Interviewer: This site poses a mixed chemical problem: small nonpolar patches lie among charged side chains and loops with exposed backbone, and a binder has to suit them all. The target is a GST N-terminal domain-containing protein from an unclassified Bosea.

Its sequence is: MMILYCAPISPFARKVRMLTRHLGFEGDVEERFVDTAAPDATFFAANPLAKIPTLVTPQGQALFDSAVIAAYLDARAGNPLTPPGEACFAAKAYEALADGVMEAIVLIVYERRWREEAKREPRWVAHQEAKIARGLTRASETVVRPGHQLQIGDFSLAAALGYLDLRFEGTWRATFPDLEGWLTDFAAQVPAFEATRYHASSQRRA

The starting minibinder is: SLSPEEKAKLRKEYYDMYLAKARELRKAMEANKDDPEKRKMYQDQFYELESAIVENPLMTEAQKDRVGADVYDLVYGHF

The predicted pose of the binder on its target:
Amino acid sequence: MMILYCAPISPFARKVRMLTRHLGFEGDVEERFVDTAAPDATFFAANPLAKIPTLVTPQGQALFDSAVIAAYLDARAGNPLTPPGEACFAAKAYEALADGVMEAIVLIVYERRWREEAKREPRWVAHQEAKIARGLTRASETVVRPGHQLQIGDFSLAAALGYLDLRFEGTWRATFPDLEGWLTDFAAQVPAFEATRYHASSQRRA
Amino acid sequence: SLSPEEKAKLRKEYYDMYLAKARELRKAMEANKDDPEKRKMYQDQFYELESAIVENPLMTEAQKDRVGADVYDLVYGHF
């Protein structure tokens, strides 16, 4: 039994939650929703940075960040999402790009969360927005290439785009129509994308 | 019947109210972090706030999801 420390809204956690479902590990993973504001001693023992996602293997090894967890899950499934040979490094760079876009989005969300509008730093937000725009431009070029096959970075990209839909009303679609088409196809190929979507109305207490 | 502009203004007033309630709840939780009995009380207060958002007839489902996520972050989020 693996333990996944996560939360319902975190895009990095959603990347991993999609992977566990897609790779057939849902029955082997206990998802534990944690309050990162008040982490308990068990969570701190697993990850001293108190960050999600964190995966504890059946042997008790704690794995983080999401890229390490994704590689572990893919290897456990026989590497269906990892291109063979030297192509694996391009795939890892693409994952890093998509994760970097996701991080930039999270940093803008933190600025909005913790600062009143008048106190926000516009240059910081603009810096992150420029990263997102450049990153999504490169990601669009990647996913439209003939012969592009499903890989770990696609789960990062889908989580990032889903987070933009949740937090920023999907305005990226007007700028990146190729990514919109790609995400539609990803969601059809990967049912875990809809299964992990956050819905305020679907939160249950019991 | 309200105009689109009047509806948008009222939605923003509700949004600001929900965020203010979330911030008050977070402040109370931090002031009482060592009291396990109060931990359940704060969780119940969060669920009441979430229910109010979900039941707001002025918001679309996407707007409810966005506002719910913002409120969740204020109450349980941290870095």

How do they meet?

Designer: Mostly through the binder's third helix. Its A69 and Y72 rest against target I9 and nearby residues, while R66, D70 and D73 form salt bridges. The second helix reaches toward the target's C-terminal end. All structures and binding effects here are model predictions, so experiments might show something different.

Interviewer: Taking that as the baseline, is it true that E50→M would leave binding unaffected?

Designer: No, binding is predicted to rise. In helix 2, the binder's glutamate touches target Q203, whereas methionine reaches A200 as well. A flexible nonpolar chain probably suits that alanine's methyl group better than a carboxylate does. Binder D44 also gains a salt bridge to target R205. This design becomes the baseline.

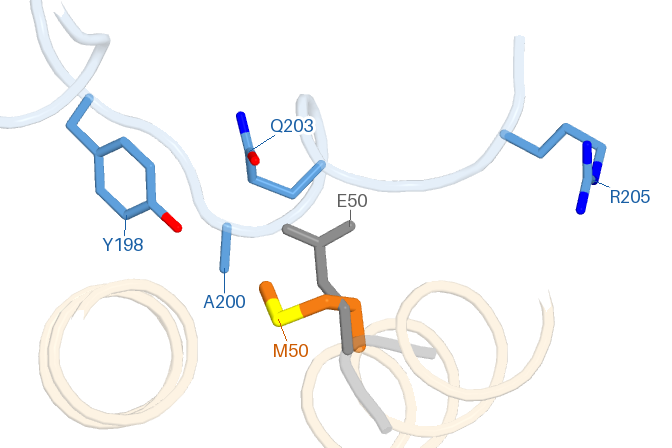
E50→M near target Y198, A200, Q203 and R205, with the old side chain gray, the new one orange and target residues blue. Throughout, dashed lines are the polar contacts of just the one model drawn; the description keeps to bonds found in a majority of the models.

Interviewer: How would you characterise the impact of A22→S on the bound state?

Designer: The modelled bound state is essentially unaltered. Neither alanine nor serine at this helix 1 position keeps contact with the target, so the added hydroxyl has no partner there. The baseline keeps alanine.

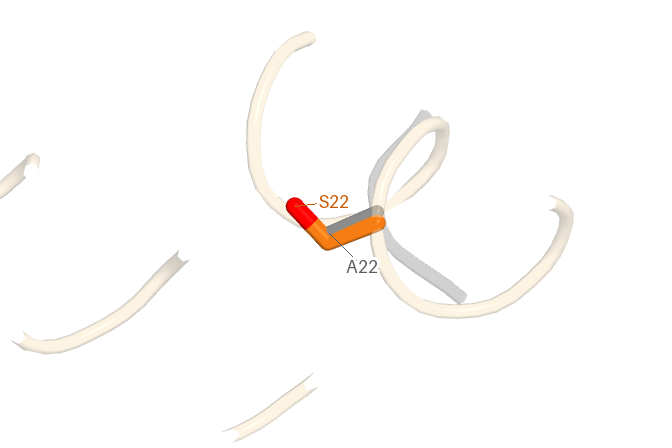
A22→S, with no target residue close enough to draw.

Interviewer: Does R26→E/V54→I make the binder stick better?

Designer: No, it makes predicted binding far worse. Binder R26, in helix 1, grazes target T36, and glutamate loses even that. In helix 2, isoleucine meets the same target residues as valine: A200, S201 and R204. An acid near target D35 may be unwelcome, or the larger isoleucine may fit poorly, but the mutations come together and the contacts hardly explain so large a drop. Neither is kept.

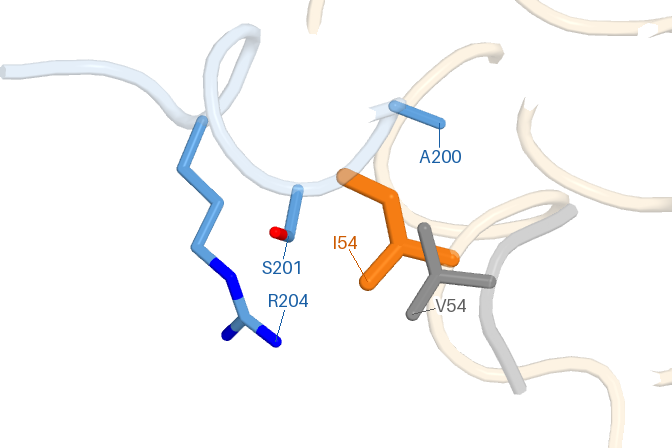
V54→I beside target A200, S201 and R204.

Interviewer: In what direction, if any, would Y47→R move binding?

Designer: Upward, in the prediction. The helix 2 tyrosine already lies against target R204 and R205. Arginine keeps those contacts and hydrogen bonds to the R204 backbone, while its own backbone pairs with that of R205. Binder E48 and S51 also engage R205, although D44 loses its salt bridge and V54 leaves target R204. Placing arginine beside arginines looks unfavorable by charge, but the backbone bonds plausibly outweigh that. R47 joins the baseline.

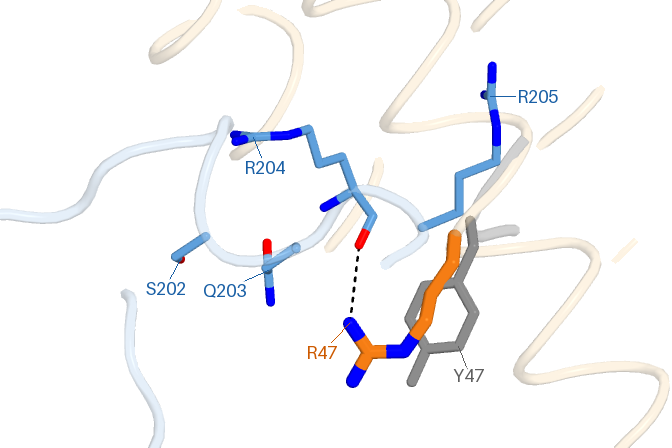
Y47→R with target S202, Q203, R204 and R205.

Interviewer: Would M59→Y/F79→Q leave binding unaffected?

Designer: No, computed binding rises. Both are binder loop positions. Residue 59 has no lasting target contact in either form, and glutamine gives up the contact F79 makes with target W114. Elsewhere, binder R26 gains a hydrogen bond to the backbone of target T36, and binder E30 and K33 settle against target A37 and A38. Better seating on that loop may explain the gain, though neither mutation can be credited alone. Both carry forward.

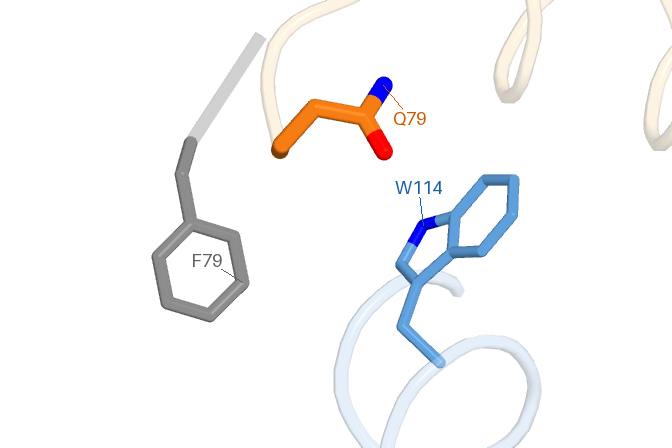
F79→Q and target W114.

Interviewer: What is the impact of L74→I/Y76→K on the bound state?

Designer: It is predicted to be greatly destabilised. In helix 3, L74 leans on target W114, and isoleucine, branching closer to the backbone, loses that contact. Binder Y76 lies against target D35 and uses its backbone to hydrogen bond with T36, whereas lysine only brushes D35. Binder R26 also trades its hold on T36 and A37 for a salt bridge to D35. Either mutation could be responsible, and the baseline stands.

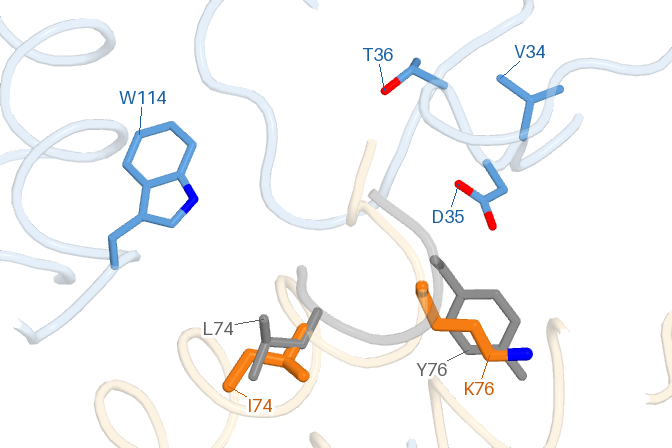
L74→I/Y76→K with target V34, D35, T36 and W114.

Interviewer: I would value your view on R39→V: does the binder stick better?

Designer: No, modelled binding gets worse. This helix 2 arginine only skims target A38, and valine makes no steady contact. Binder D70 gains contact with target R113, but binder R26 lets go of T36 and A37. The cost may therefore be indirect, since the local contacts explain little. R39 stays.

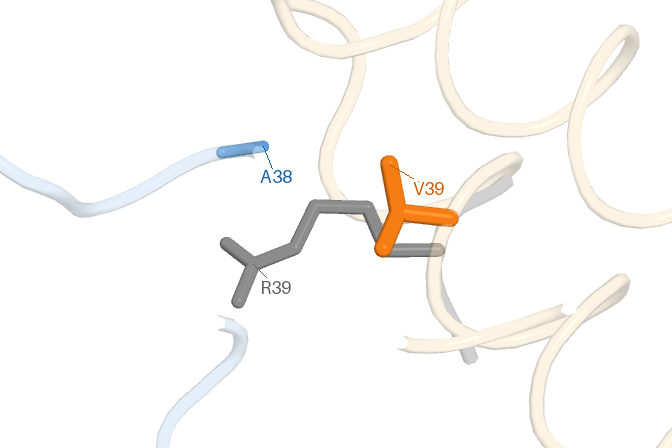
R39→V and target A38.

Interviewer: Which way, if any, would R66→K move binding?

Designer: Downward, by prediction. From helix 3, R66 rests against target R167 and forms a salt bridge with E169. Lysine touches both but lacks the bridge, and binder contacts with target T36 through A38 are lost too. Arginine's longer reach and broad guanidinium group may matter here beyond its charge, and the baseline retains it.

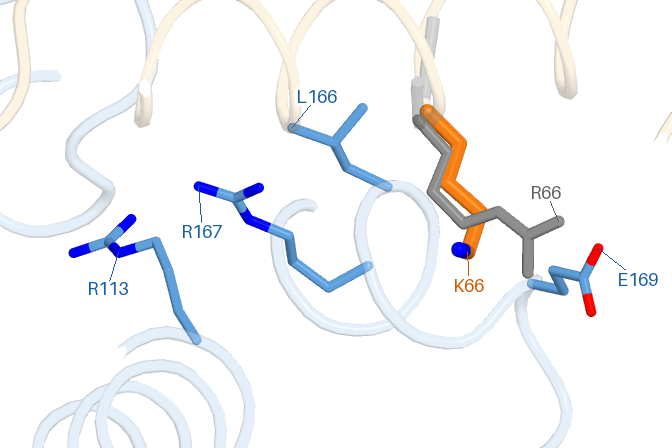
R66→K among target R113, L166, R167 and E169.

Interviewer: Is it true that R47→K/S51→E would make no difference to binding?

Designer: No, binding is expected to drop sharply. Lysine still touches target R205 but loses the backbone pairing and the R204 contact. Binder S51, also in helix 2, hydrogen bonds to both the backbone and side chain of R205; glutamate instead forms a salt bridge with R204. Binder R26 loses its loop contacts as well. New charge pairs apparently fail to replace the old network, though the blame cannot be divided. Both mutations are dropped.

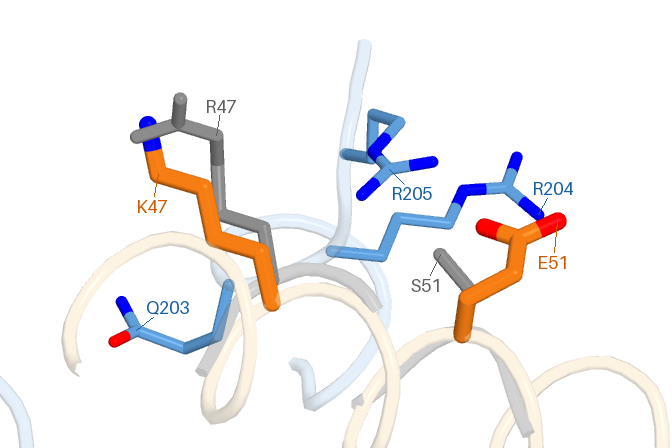
R47→K/S51→E beside target Q203, R204 and R205.

Interviewer: How would you describe the effect of M29→R on the bound state?

Designer: Its computed stability is about the same. The helix 1 methionine makes only glancing contact with target D35 and A37, while arginine forms a salt bridge with the first and rests on the second. An exposed ion pair may gain little over the interactions with water it replaces. M29 remains in the baseline.

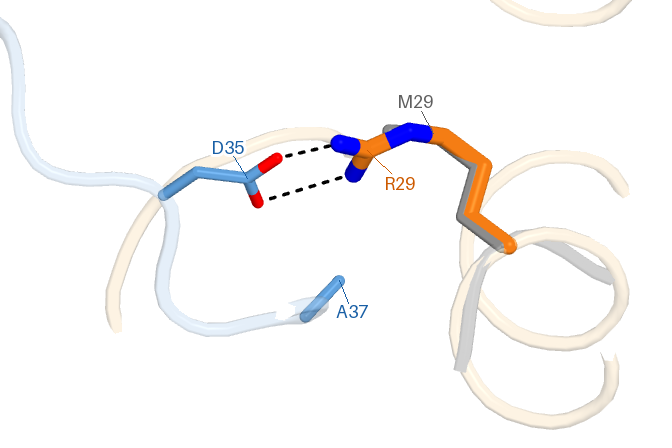
M29→R with target D35 and A37.

Interviewer: Does E55→K help the binder hold the target?

Designer: No, it weakens predicted binding. E55 in helix 2 forms a salt bridge with target R205, and lysine finds no stable partner. Binder R47 also loses its backbone pairing with R205, and binder F46 leaves target Q203. Reversing the charge likely unsettles the target's positive tail, so E55 stays.

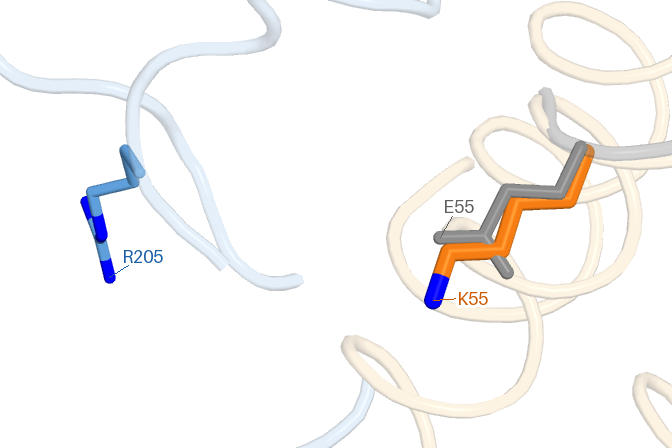
E55→K and target R205.

Interviewer: In what direction, if any, does M17→Q shift binding?

Designer: No direction; predicted binding stays put. Neither residue at this helix 1 position holds a contact with the target, which fits the lack of effect. The baseline is unchanged.

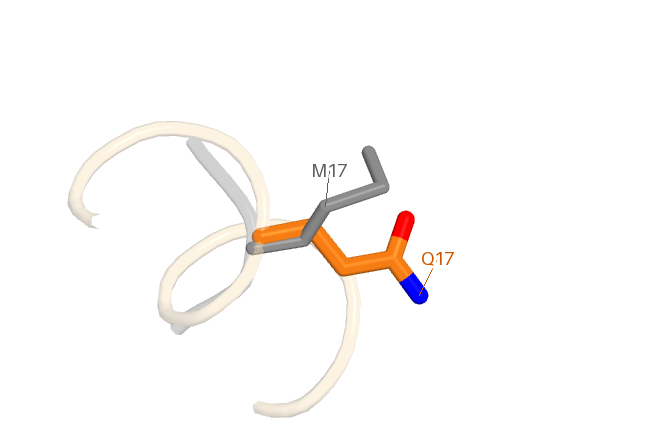
M17→Q, with no target residue near enough to show.

Interviewer: Is binding unaffected by S51→N?

Designer: No, it falls steeply in the model. Asparagine keeps a hydrogen bond to the backbone of target R205 but loses serine's bond to the side chain, and now touches R204 too. Binder R26 and E30 lose contact with target A37, despite some gains in helix 3. This single mutation suggests that polarity is insufficient and that serine's small size matters. S51 is retained.

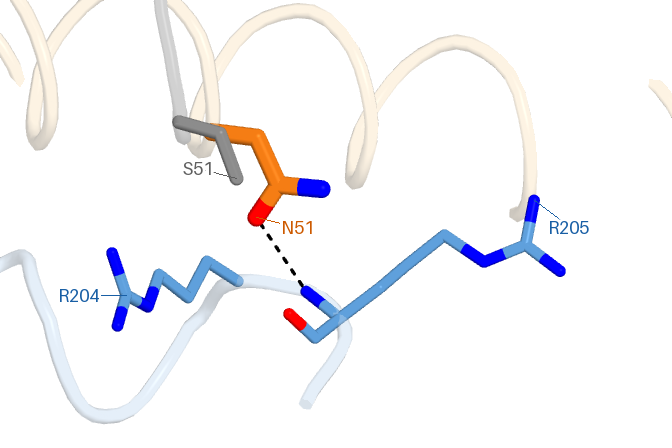
S51→N beside target R204 and R205.

Interviewer: How would you characterise the bound state after M50→E?

Designer: It is destabilised, according to the prediction. Restoring glutamate exchanges methionine's contacts with target A200 and Q203 for a salt bridge to R205, and binder R47 loses its backbone pairing with that arginine. The acid may draw the tail out of a better arrangement. Methionine is favored in both backgrounds, and it stays.

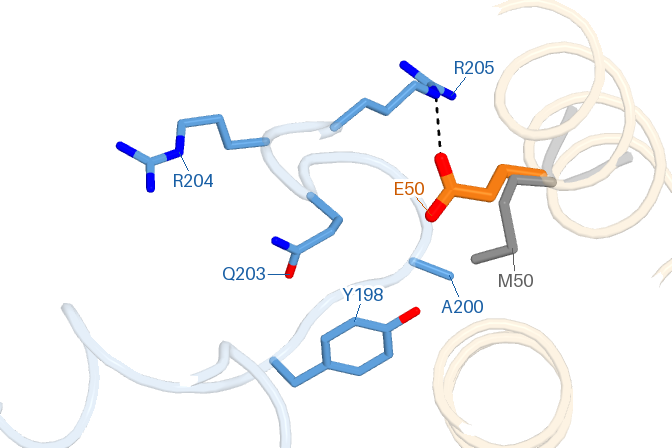
M50→E with target Y198, A200, Q203, R204 and R205.

Interviewer: In your view, does S51→D/G77→S make the binder stick better?

Designer: No, expected binding is much worse. Aspartate abandons serine's bonds to target R205 for a salt bridge with R204. In the binder's terminal loop, G77 bonds to target T36 through its backbone, whereas S77 uses its side chain. Binder R26 again loses T36 and A37. The result resembles the other changes at position 51, but removing glycine's flexibility could contribute. Neither mutation is adopted.

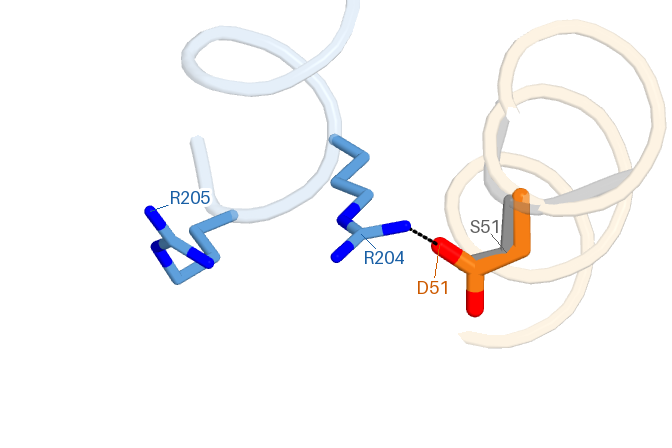
S51→D beside target R204 and R205.

Interviewer: Where, if anywhere, would Y72→R move binding?

Designer: Far downward, in the prediction. The helix 3 tyrosine lies against target P8, I9 and Q203. Arginine still touches P8 and I9 and hydrogen bonds to Q203, while binder R26 loses its grip on the T36 loop. An aromatic ring probably covers proline and isoleucine better than a charged group that prefers water. The baseline keeps Y72.

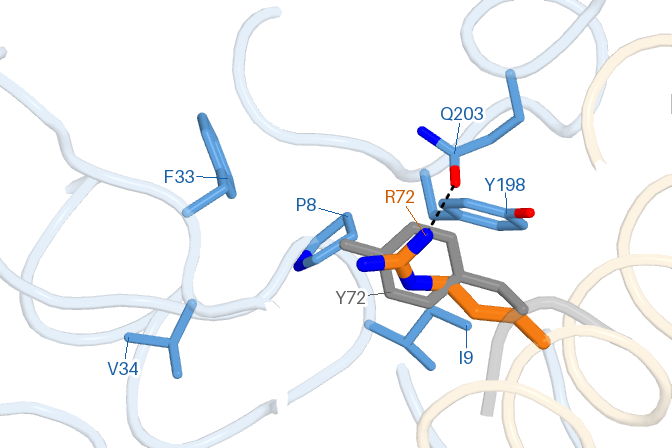
Y72→R among target P8, I9, F33, V34, Y198 and Q203.

Interviewer: Which design comes out best overall?

Designer: The one carrying Y47→R/E50→M/M59→Y/F79→Q. It is predicted to bind far better than the start, with a confidently modelled interface.

Its sequence is: SLSPEEKAKLRKEYYDMYLAKARELRKAMEANKDDPEKRKMYQDQFRELMSAIVENPLYTEAQKDRVGADVYDLVYGHQ

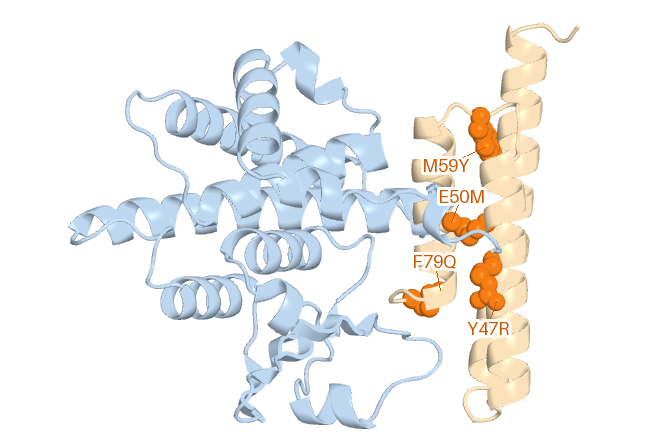
The whole final complex, with the target pale blue, the binder pale orange and side chains that differ from the start as orange spheres.

Interviewer: So what does this target want from a binder?

Designer: The predictions favor holding three regions. Along the target's C-terminal end, they favor nonpolar M50 against A200 and Q203, with binder R47, a small hydroxyl at 51 and an acid at 55 gathered around target R205. In the middle, they favor aromatic Y72 over target P8 and I9, and arginine at 66 for target E169; binder A69, D70 and D73 also make contacts there but are never varied. At the target's D35 to A38 loop, the favored design uses binder R26, Y76 and G77, with L74 on target W114, though these positions are only changed in paired mutations.

The predictions disfavor a larger polar or acidic residue at 51, glutamate at 50, lysine at 55 or 66, valine at 39 and arginine at 72. Many designs with weaker predicted binding also loosen binder R26 from target T36, even when the mutation lies elsewhere, so a new salt bridge has to be weighed against the packing and backbone hydrogen bonds it displaces.